# Nanobody substitutions against a cytochrome c domain-containing protein

Our target was a cytochrome c domain-containing protein from Acidobacteriota.

Target sequence: MMKKSNRIAKLAVAAALLGLAALPVRAQSAGESLYKTKCAACHGADGKGETAIGKANKLQDLGSADVQKQSDTQLTEIITNGKNKMPAYGKSMKPEQIKDLVVYVRALSKK

Starting nanobody, numbered sequentially along the chain: QVQLQESGGGLVQAGGSLRLSCAASGNTFSLLSAGWYRQAPGKERELVAGIVGDRMTYYADSVKGRFTISRDNAKNTVYLQMNSLKPEDTAVYYCAVGHGPGIESESDYDYWGQGTQVTVSS

Computed backbone of the complex, before any changes:
């Protein structure tokens, strides 16, 4: 192989490493993105339910101990099947998307 | 791709009732939110009532206790039952529907009706 190939390969490796290092520090998780588009209109960006519709329907704080003590299975069932006035998402979301939402709901306890 | 047809507006005396209907046709799959807005002469258009799914409702303070939003998914129709009407309720009423769960902003809705006039005489 010619010496030019080694220099191109080194530059390509360095560019790839720099490209990975340049990923946004604040990249949104899949769960955060889904939450913002599907949930935040009612539950609020912070999960506290302090939106106009959240207050009107007395939504729980998703970061509260009462919500957070529920198992991942219980939270998954609520998102999948709905509960009380909350609509069901099981037909509009894949199971992996609902899993990502549960992970994000857990993060709301950290505020 | 979704068309909305409002009906049920008209002239009514104060204290009376009207029921507005908003029938959706076309590709109505996955509609999640619906709302009724109104615009009185010289005023900005305002949200009167909204619904997400079948049961999560919101009402403006000025209509709470007098108006009821509901929907019939089998008929793809949204209703606004308006009781104890006042002259201040005089406006053009618009229905709107959306695929997302938001109801509070006009940008939350993907499709809008043409509007139906409600006139409440004193």
């Amino acid at each position: 192989m010619m010496k030019k190939s080694n220099r191109i390969a080194k530059l390509a490796v360095a560019a790839a490493l720099l490209g990975l290092a340049a990923l946004p520090v604040r990249a949104q998780s899949a769960g955060e993105s889904l939450y913002k588009t599907k949930c935040a209109a009612c539950h609020g960006a912070d999960g506290k339910g302090e939106t106009a519709i959240g207050k009107a329907n007395k939504l729980q704080d998703l970061g509260s101990a009462d919500v957070q003590k529920q198992s991942d299975t219980q939270l998954t069932e609520i998102i999948t099947n709905g509960k009380n006035k909350m609509p069901a998402y099981g037909k509009s979301m894949k199971p992996e998307q609902i899993k990502d939402l549960v992970v994000y709901v857990r993060a709301l306890s950290k505020k | 791709q979704v068309q909305l047809q409002e009906s049920g507006g008209g002239l009514v005396q104060a204290g009376g009732s009207l029921r507005l209907s908003c029938a959706a046709s076309g590709n109505t799959f996955s509609l999640l939110s619906a709302g009724w807005y109104r615009q009185a002469p010289g005023k900005e258009r305002e949200l009167v009532a909204g619904i997400v799914g079948d049961r999560m409702t919101y009402y403006a303070d000025s209509v709470k206790g007098r108006f009821t939003i509901s929907r019939d998914n089998a008929k793809n129709t949204v209703y606004l039952q308006m009781n104890s009407l006042k002259p201040e309720d005089t406006a053009v009423y618009y229905c709107a529907v959306g695929h997302g769960p938001g109801i509070e902003s006009e940008s939350d809705y993907d499709y809008w009706g043409q509007g139906t006039q409600v006139t409440v005489s004193s």

Every structure and outcome here came from computation, and none was measured in an experiment.

## 1. Position 58

We begin with arginine in place of the nanobody's Tyr58, a CDR2 residue that lay against the target's helical Ala52 and Ile53. Predicted affinity was higher, and this variant became the current lead. Arginine touched the same two residues, so the contacts alone did not explain the gain.

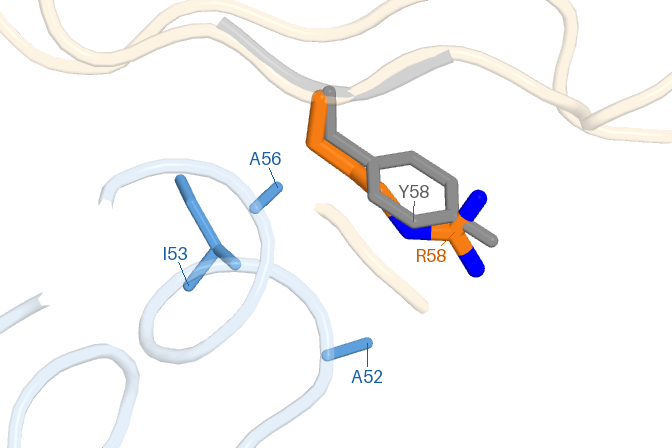
Arginine (orange) in place of Tyr58 (gray), with the target's Ala52, Ile53 and Ala56 in blue. Dashes in these pictures mark polar contacts in a single prediction; some don't hold up in repeat predictions, and the text doesn't count them.

## 2. Position 101

In CDR3 came threonine in place of Pro101, which rested on the target's Lys38 and Ala41. Predicted affinity fell sharply. Threonine kept Lys38 and hydrogen-bonded to its backbone but lost Ala41, while the nanobody's Leu32 traded the target's Pro87 for Lys38. Proline's rigid ring may have been holding the loop in shape.

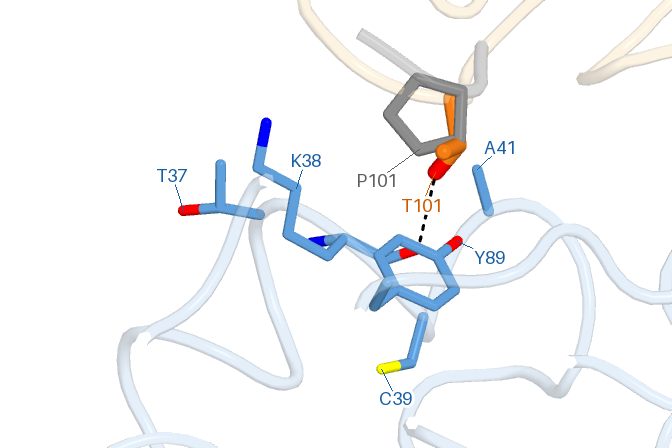
Threonine in place of Pro101, with target residues including Lys38 and Ala41.

## 3. Position 55

Now take phenylalanine in place of Arg55 in CDR2. The arginine lay along the target's Lys85 and hydrogen-bonded to the backbone of Asn84. This variant had far lower predicted affinity, and no reliable binding pose emerged. A stiff ring with no hydrogen-bond donor probably suited this polar loop poorly.

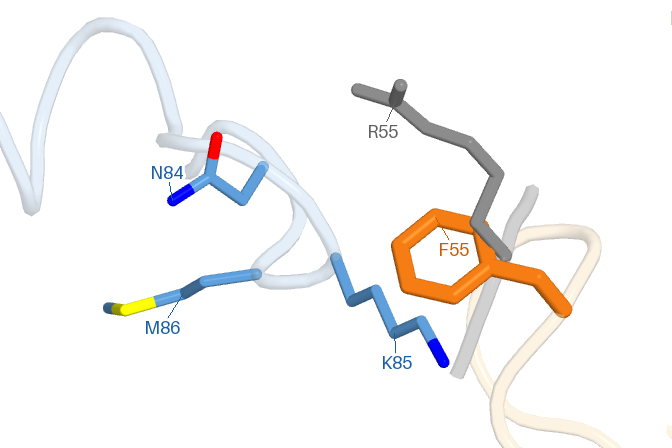
Phenylalanine in place of Arg55, beside the target's Asn84, Lys85 and Met86.

## 4. Position 58

Next was glutamine in place of the current lead's Arg58, which covered the target's Ala52 and Ile53. Predicted affinity was much lower. Yet glutamine kept both contacts and added a hydrogen bond to the Ile53 backbone, so the contacts offered no clear reason. Notice that an extra hydrogen bond need not mean a better design.

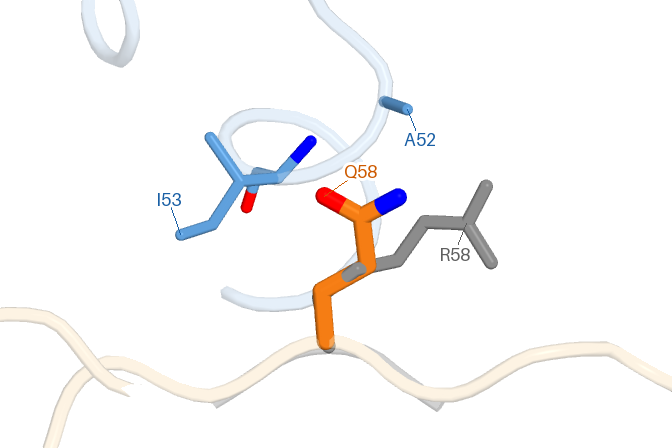
Glutamine in place of Arg58, with the target's Ala52 and Ile53.

## 5. Position 58

What about lysine in place of Arg58, over the same Ala52 and Ile53? Predicted affinity dropped steeply, and the complex could not be modelled with confidence. Positive charge alone was apparently insufficient. Arginine's broad, flat guanidinium group may have covered this helix in a way that neither lysine nor glutamine could.

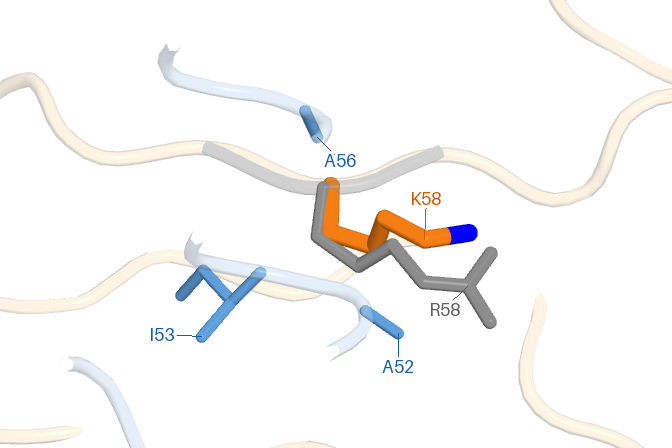
Lysine in place of Arg58, near the target's Ala52, Ile53 and Ala56.

## 6. Position 100

Back in CDR3, we had aspartate in place of Gly100, which made no lasting contact with the target. Predicted affinity rose, making this variant the current lead. Aspartate formed a salt bridge with the target's Lys38. The likely benefit was a complementary charge for a lysine that the neighboring Pro101 already touched.

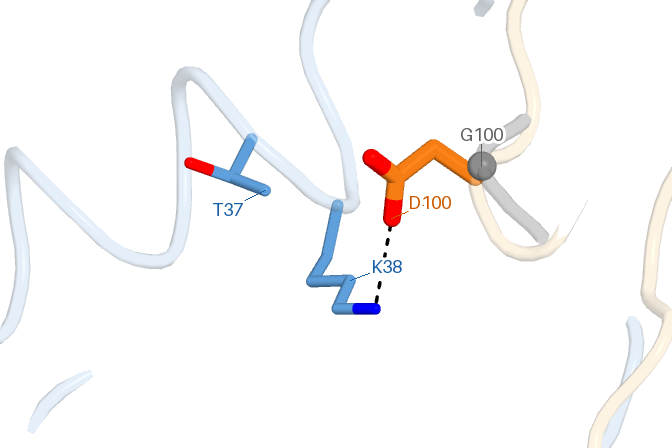
Aspartate in place of Gly100, with the target's Thr37 and Lys38.

## 7. Position 104

Further along that loop came aspartate in place of Glu104, which in the current lead only grazed the target's Ala52 and Ile53. The result was lower predicted affinity. Aspartate grazed the same pair, but the nanobody's Val52 lost its contact with the target's Cys42. Shortening the side chain may have disturbed the packing nearby.

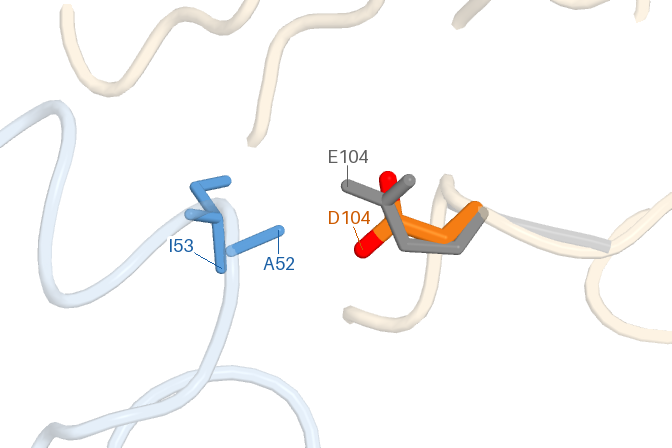
Aspartate in place of Glu104, near the target's Ala52 and Ile53.

## 8. Positions 32 and 106

This variant combined methionine in place of Leu32 with proline in place of Glu106. The leucine, in CDR1, sat against the target's Pro87 and Tyr89, while the glutamate, in CDR3, had no stable partner on the target.

Predicted affinity was higher, and both substitutions entered the current lead. Methionine kept leucine's partners, and proline gained none. Flexible methionine might have fitted the two rings better, or proline might have stiffened CDR3, but their contributions could not be separated.

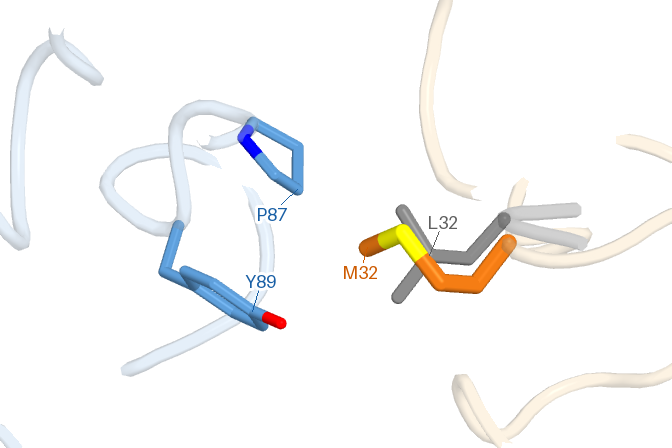
Methionine in place of Leu32, with the target's Pro87 and Tyr89.

## 9. Position 54

Consider glutamate in place of Asp54, a CDR2 residue without a persistent target contact. Predicted affinity was essentially unchanged, so the current lead stood. Glutamate found no partner either, which probably made its extra length irrelevant.

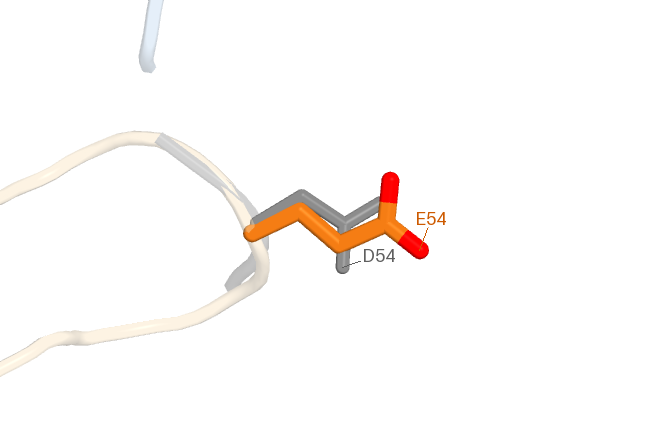
Glutamate in place of Asp54, with no target residue close enough to show.

## 10. Position 102

Then came tryptophan in place of Gly102, where CDR3 just brushed the target's Ala41. Predicted affinity was far lower, with no dependable pose for the complex. There was probably too little room against the helix for so large a ring, or the loop may have needed glycine's backbone freedom.

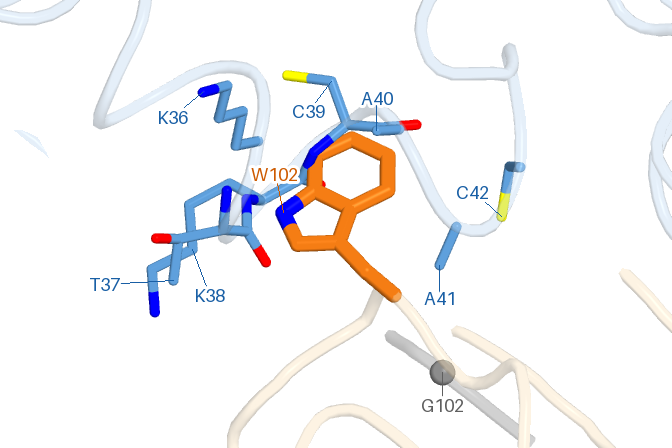
Tryptophan in place of Gly102, overlaid on the earlier design's pose beside target residues Lys36 through Cys42.

## 11. Position 55

We return to CDR2 for valine in place of Arg55, the partner of the target's Asn84 and Lys85. Predicted affinity went down. Valine still touched Lys85 but could not hydrogen-bond to Asn84. Like phenylalanine, it lacked arginine's long reach and polar tip, which this loop seemed to prefer.

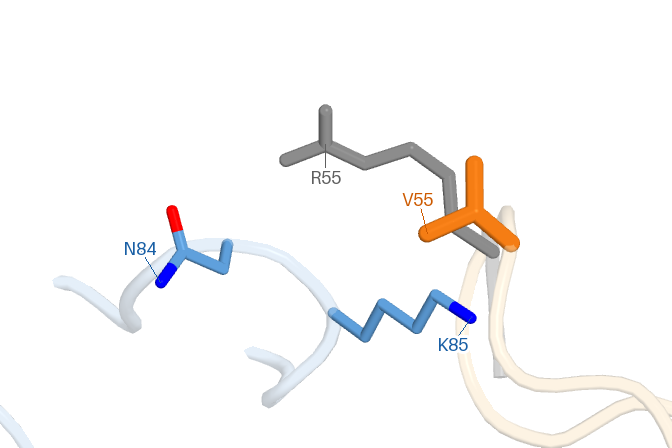
Valine in place of Arg55, with the target's Asn84 and Lys85.

## 12. Positions 53 and 55

Here CDR2 carried methionine in place of Gly53 and tryptophan in place of Arg55. The glycine lightly touched the target's Pro87, and the arginine engaged Asn84 and Lys85. Predicted affinity was much lower, and the pose was too uncertain to interpret. Crowding against the target's loop was a plausible cause, though neither substitution could be singled out.

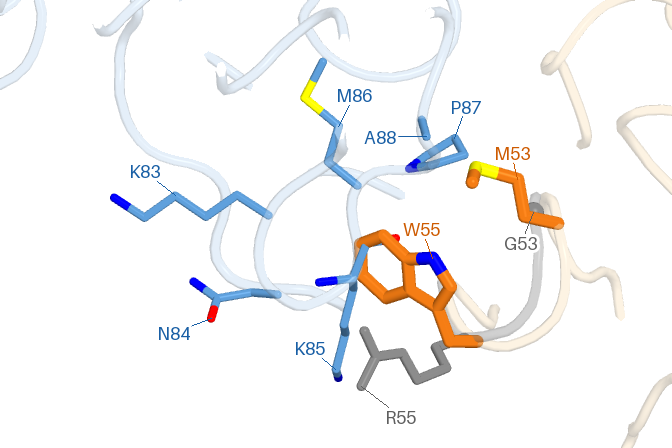
Methionine in place of Gly53 and tryptophan in place of Arg55, overlaid on the earlier design's pose beside target residues Lys83 through Ala88.

## 13. Position 105

The next variant had arginine in place of Ser105, a CDR3 residue with no regular target contact. Predicted affinity hardly moved, and serine stayed. Arginine also remained clear of the target, presumably leaving its charge with little to act on.

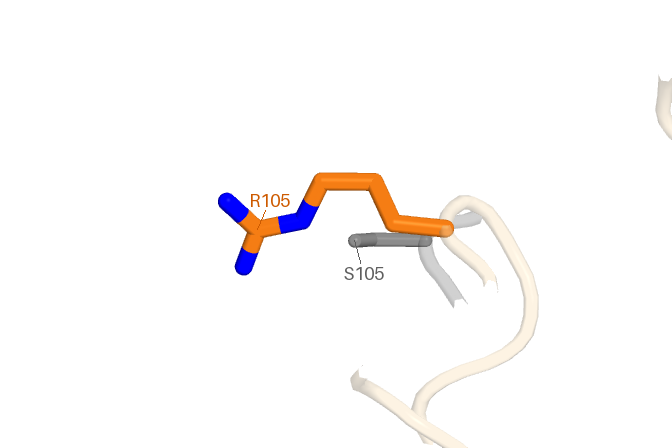
Arginine in place of Ser105, with no target residue near enough to draw.

## 14. Position 57

Now look at valine in place of Thr57, a CDR2 residue that made a backbone hydrogen bond with the target's Asn57. Predicted affinity held level, and the current lead kept threonine. The bond survived, as we might expect when the main chain makes the contact and the two side chains share a shape.

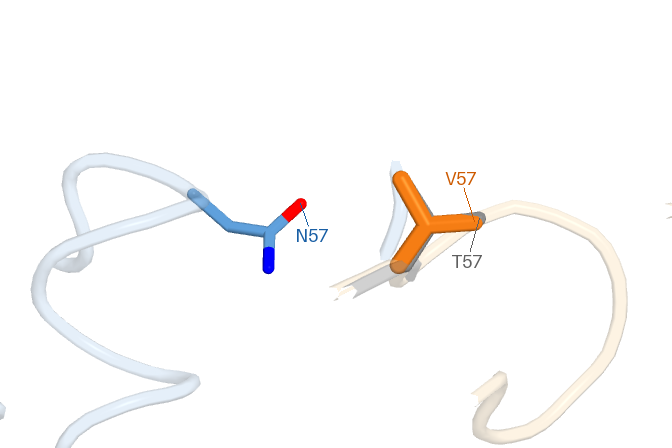
Valine in place of Thr57, with the target's Asn57.

## 15. Position 101

We revisit CDR3 with serine in place of Pro101, which in the current lead leaned on the target's Lys38. This time predicted affinity was lower. Serine exchanged that packing for a hydrogen bond to the Lys38 backbone. As with threonine, the bond apparently could not make up for proline's ring and rigidity.

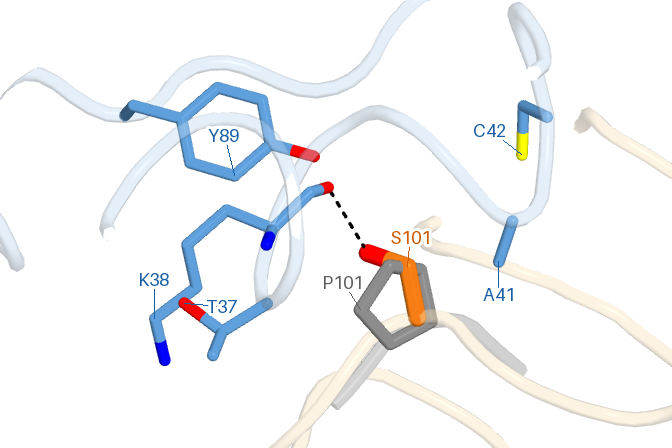
Serine in place of Pro101, with target residues including Lys38 and Ala41.

## 16. Position 29

In CDR1 came tyrosine in place of Phe29, which had no consistent contact with the target. Predicted affinity was about the same, and the substitution was not kept. Tyrosine made no steady contact either. The nanobody's Arg55 did lose its hydrogen bond to the target's Asn84, suggesting that this bond was not the whole of arginine's value.

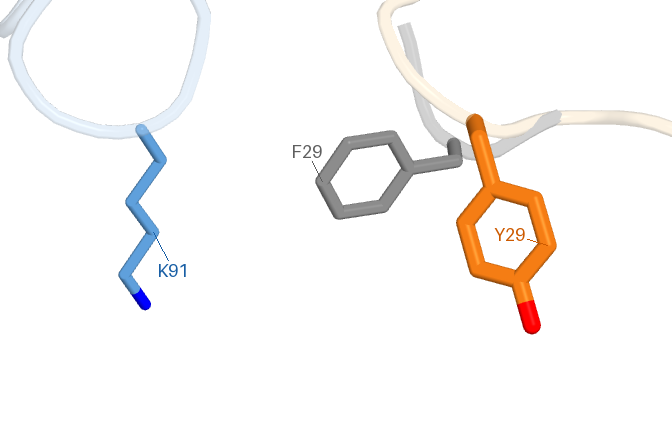
Tyrosine in place of Phe29, with the target's Lys91.

## 17. Positions 52 and 103

This variant paired isoleucine in place of Val52 with valine in place of Ile103. Val52, in CDR2, met the target's Cys42 and Ile53, and Ile103, in CDR3, also pressed on Ile53. Predicted affinity showed no real change, so neither was carried forward. The new Ile52 kept both partners, while Val103 only skimmed Ile53. The effects may have been small, or may have cancelled.

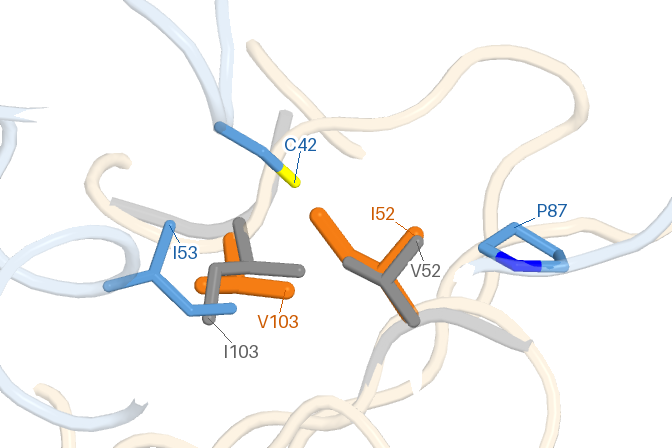
Isoleucine in place of Val52 and valine in place of Ile103, with the target's Cys42, Ile53 and Pro87.

## What this target wanted from a binder

The best design was variant 8, which carried Met32, Arg58, Asp100 and Pro106. Its predicted affinity was far higher than that of the starting nanobody, and its interface was modelled with confidence.

Final sequence: QVQLQESGGGLVQAGGSLRLSCAASGNTFSLMSAGWYRQAPGKERELVAGIVGDRMTRYADSVKGRFTISRDNAKNTVYLQMNSLKPEDTAVYYCAVGHDPGIESPSDYDYWGQGTQVTVSS

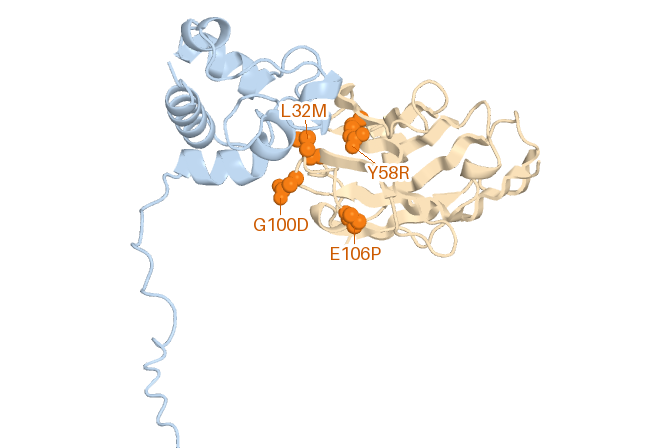
The final complex, with the target in pale blue, the nanobody in pale orange and the substituted side chains as orange spheres.

The predictions favored a nonpolar center around the target's Cys42 and Ile53. The nanobody's Val52 and Met56 touched both, and its Ile103 added packing on Ile53. Met56, which was never varied, also reached the target's Asn57, Leu59 and Lys85. To one side, the nanobody's Met32 gave Pro87 and Tyr89 a hydrophobic partner, although it was only tested together with Pro106.

Around that center, the predictions favored arginine at nanobody position 58, over the target's Ala52 and Ile53, and at 55, along Asn84 and Lys85. The target's Lys38 was best served by an acid at 100 and proline at 101. Position 57 contributed through its backbone and accepted threonine or valine, while the substitutions at 29, 54 and 105 made little difference.

The predictions argued against lysine or glutamine at 58, hydrophobic replacements at 55, small hydroxyl side chains at 101, a bulky ring at 102 and a shorter acid at 104. At both 58 and 101, keeping the favored side chain mattered more than gaining a hydrogen bond to the target's backbone.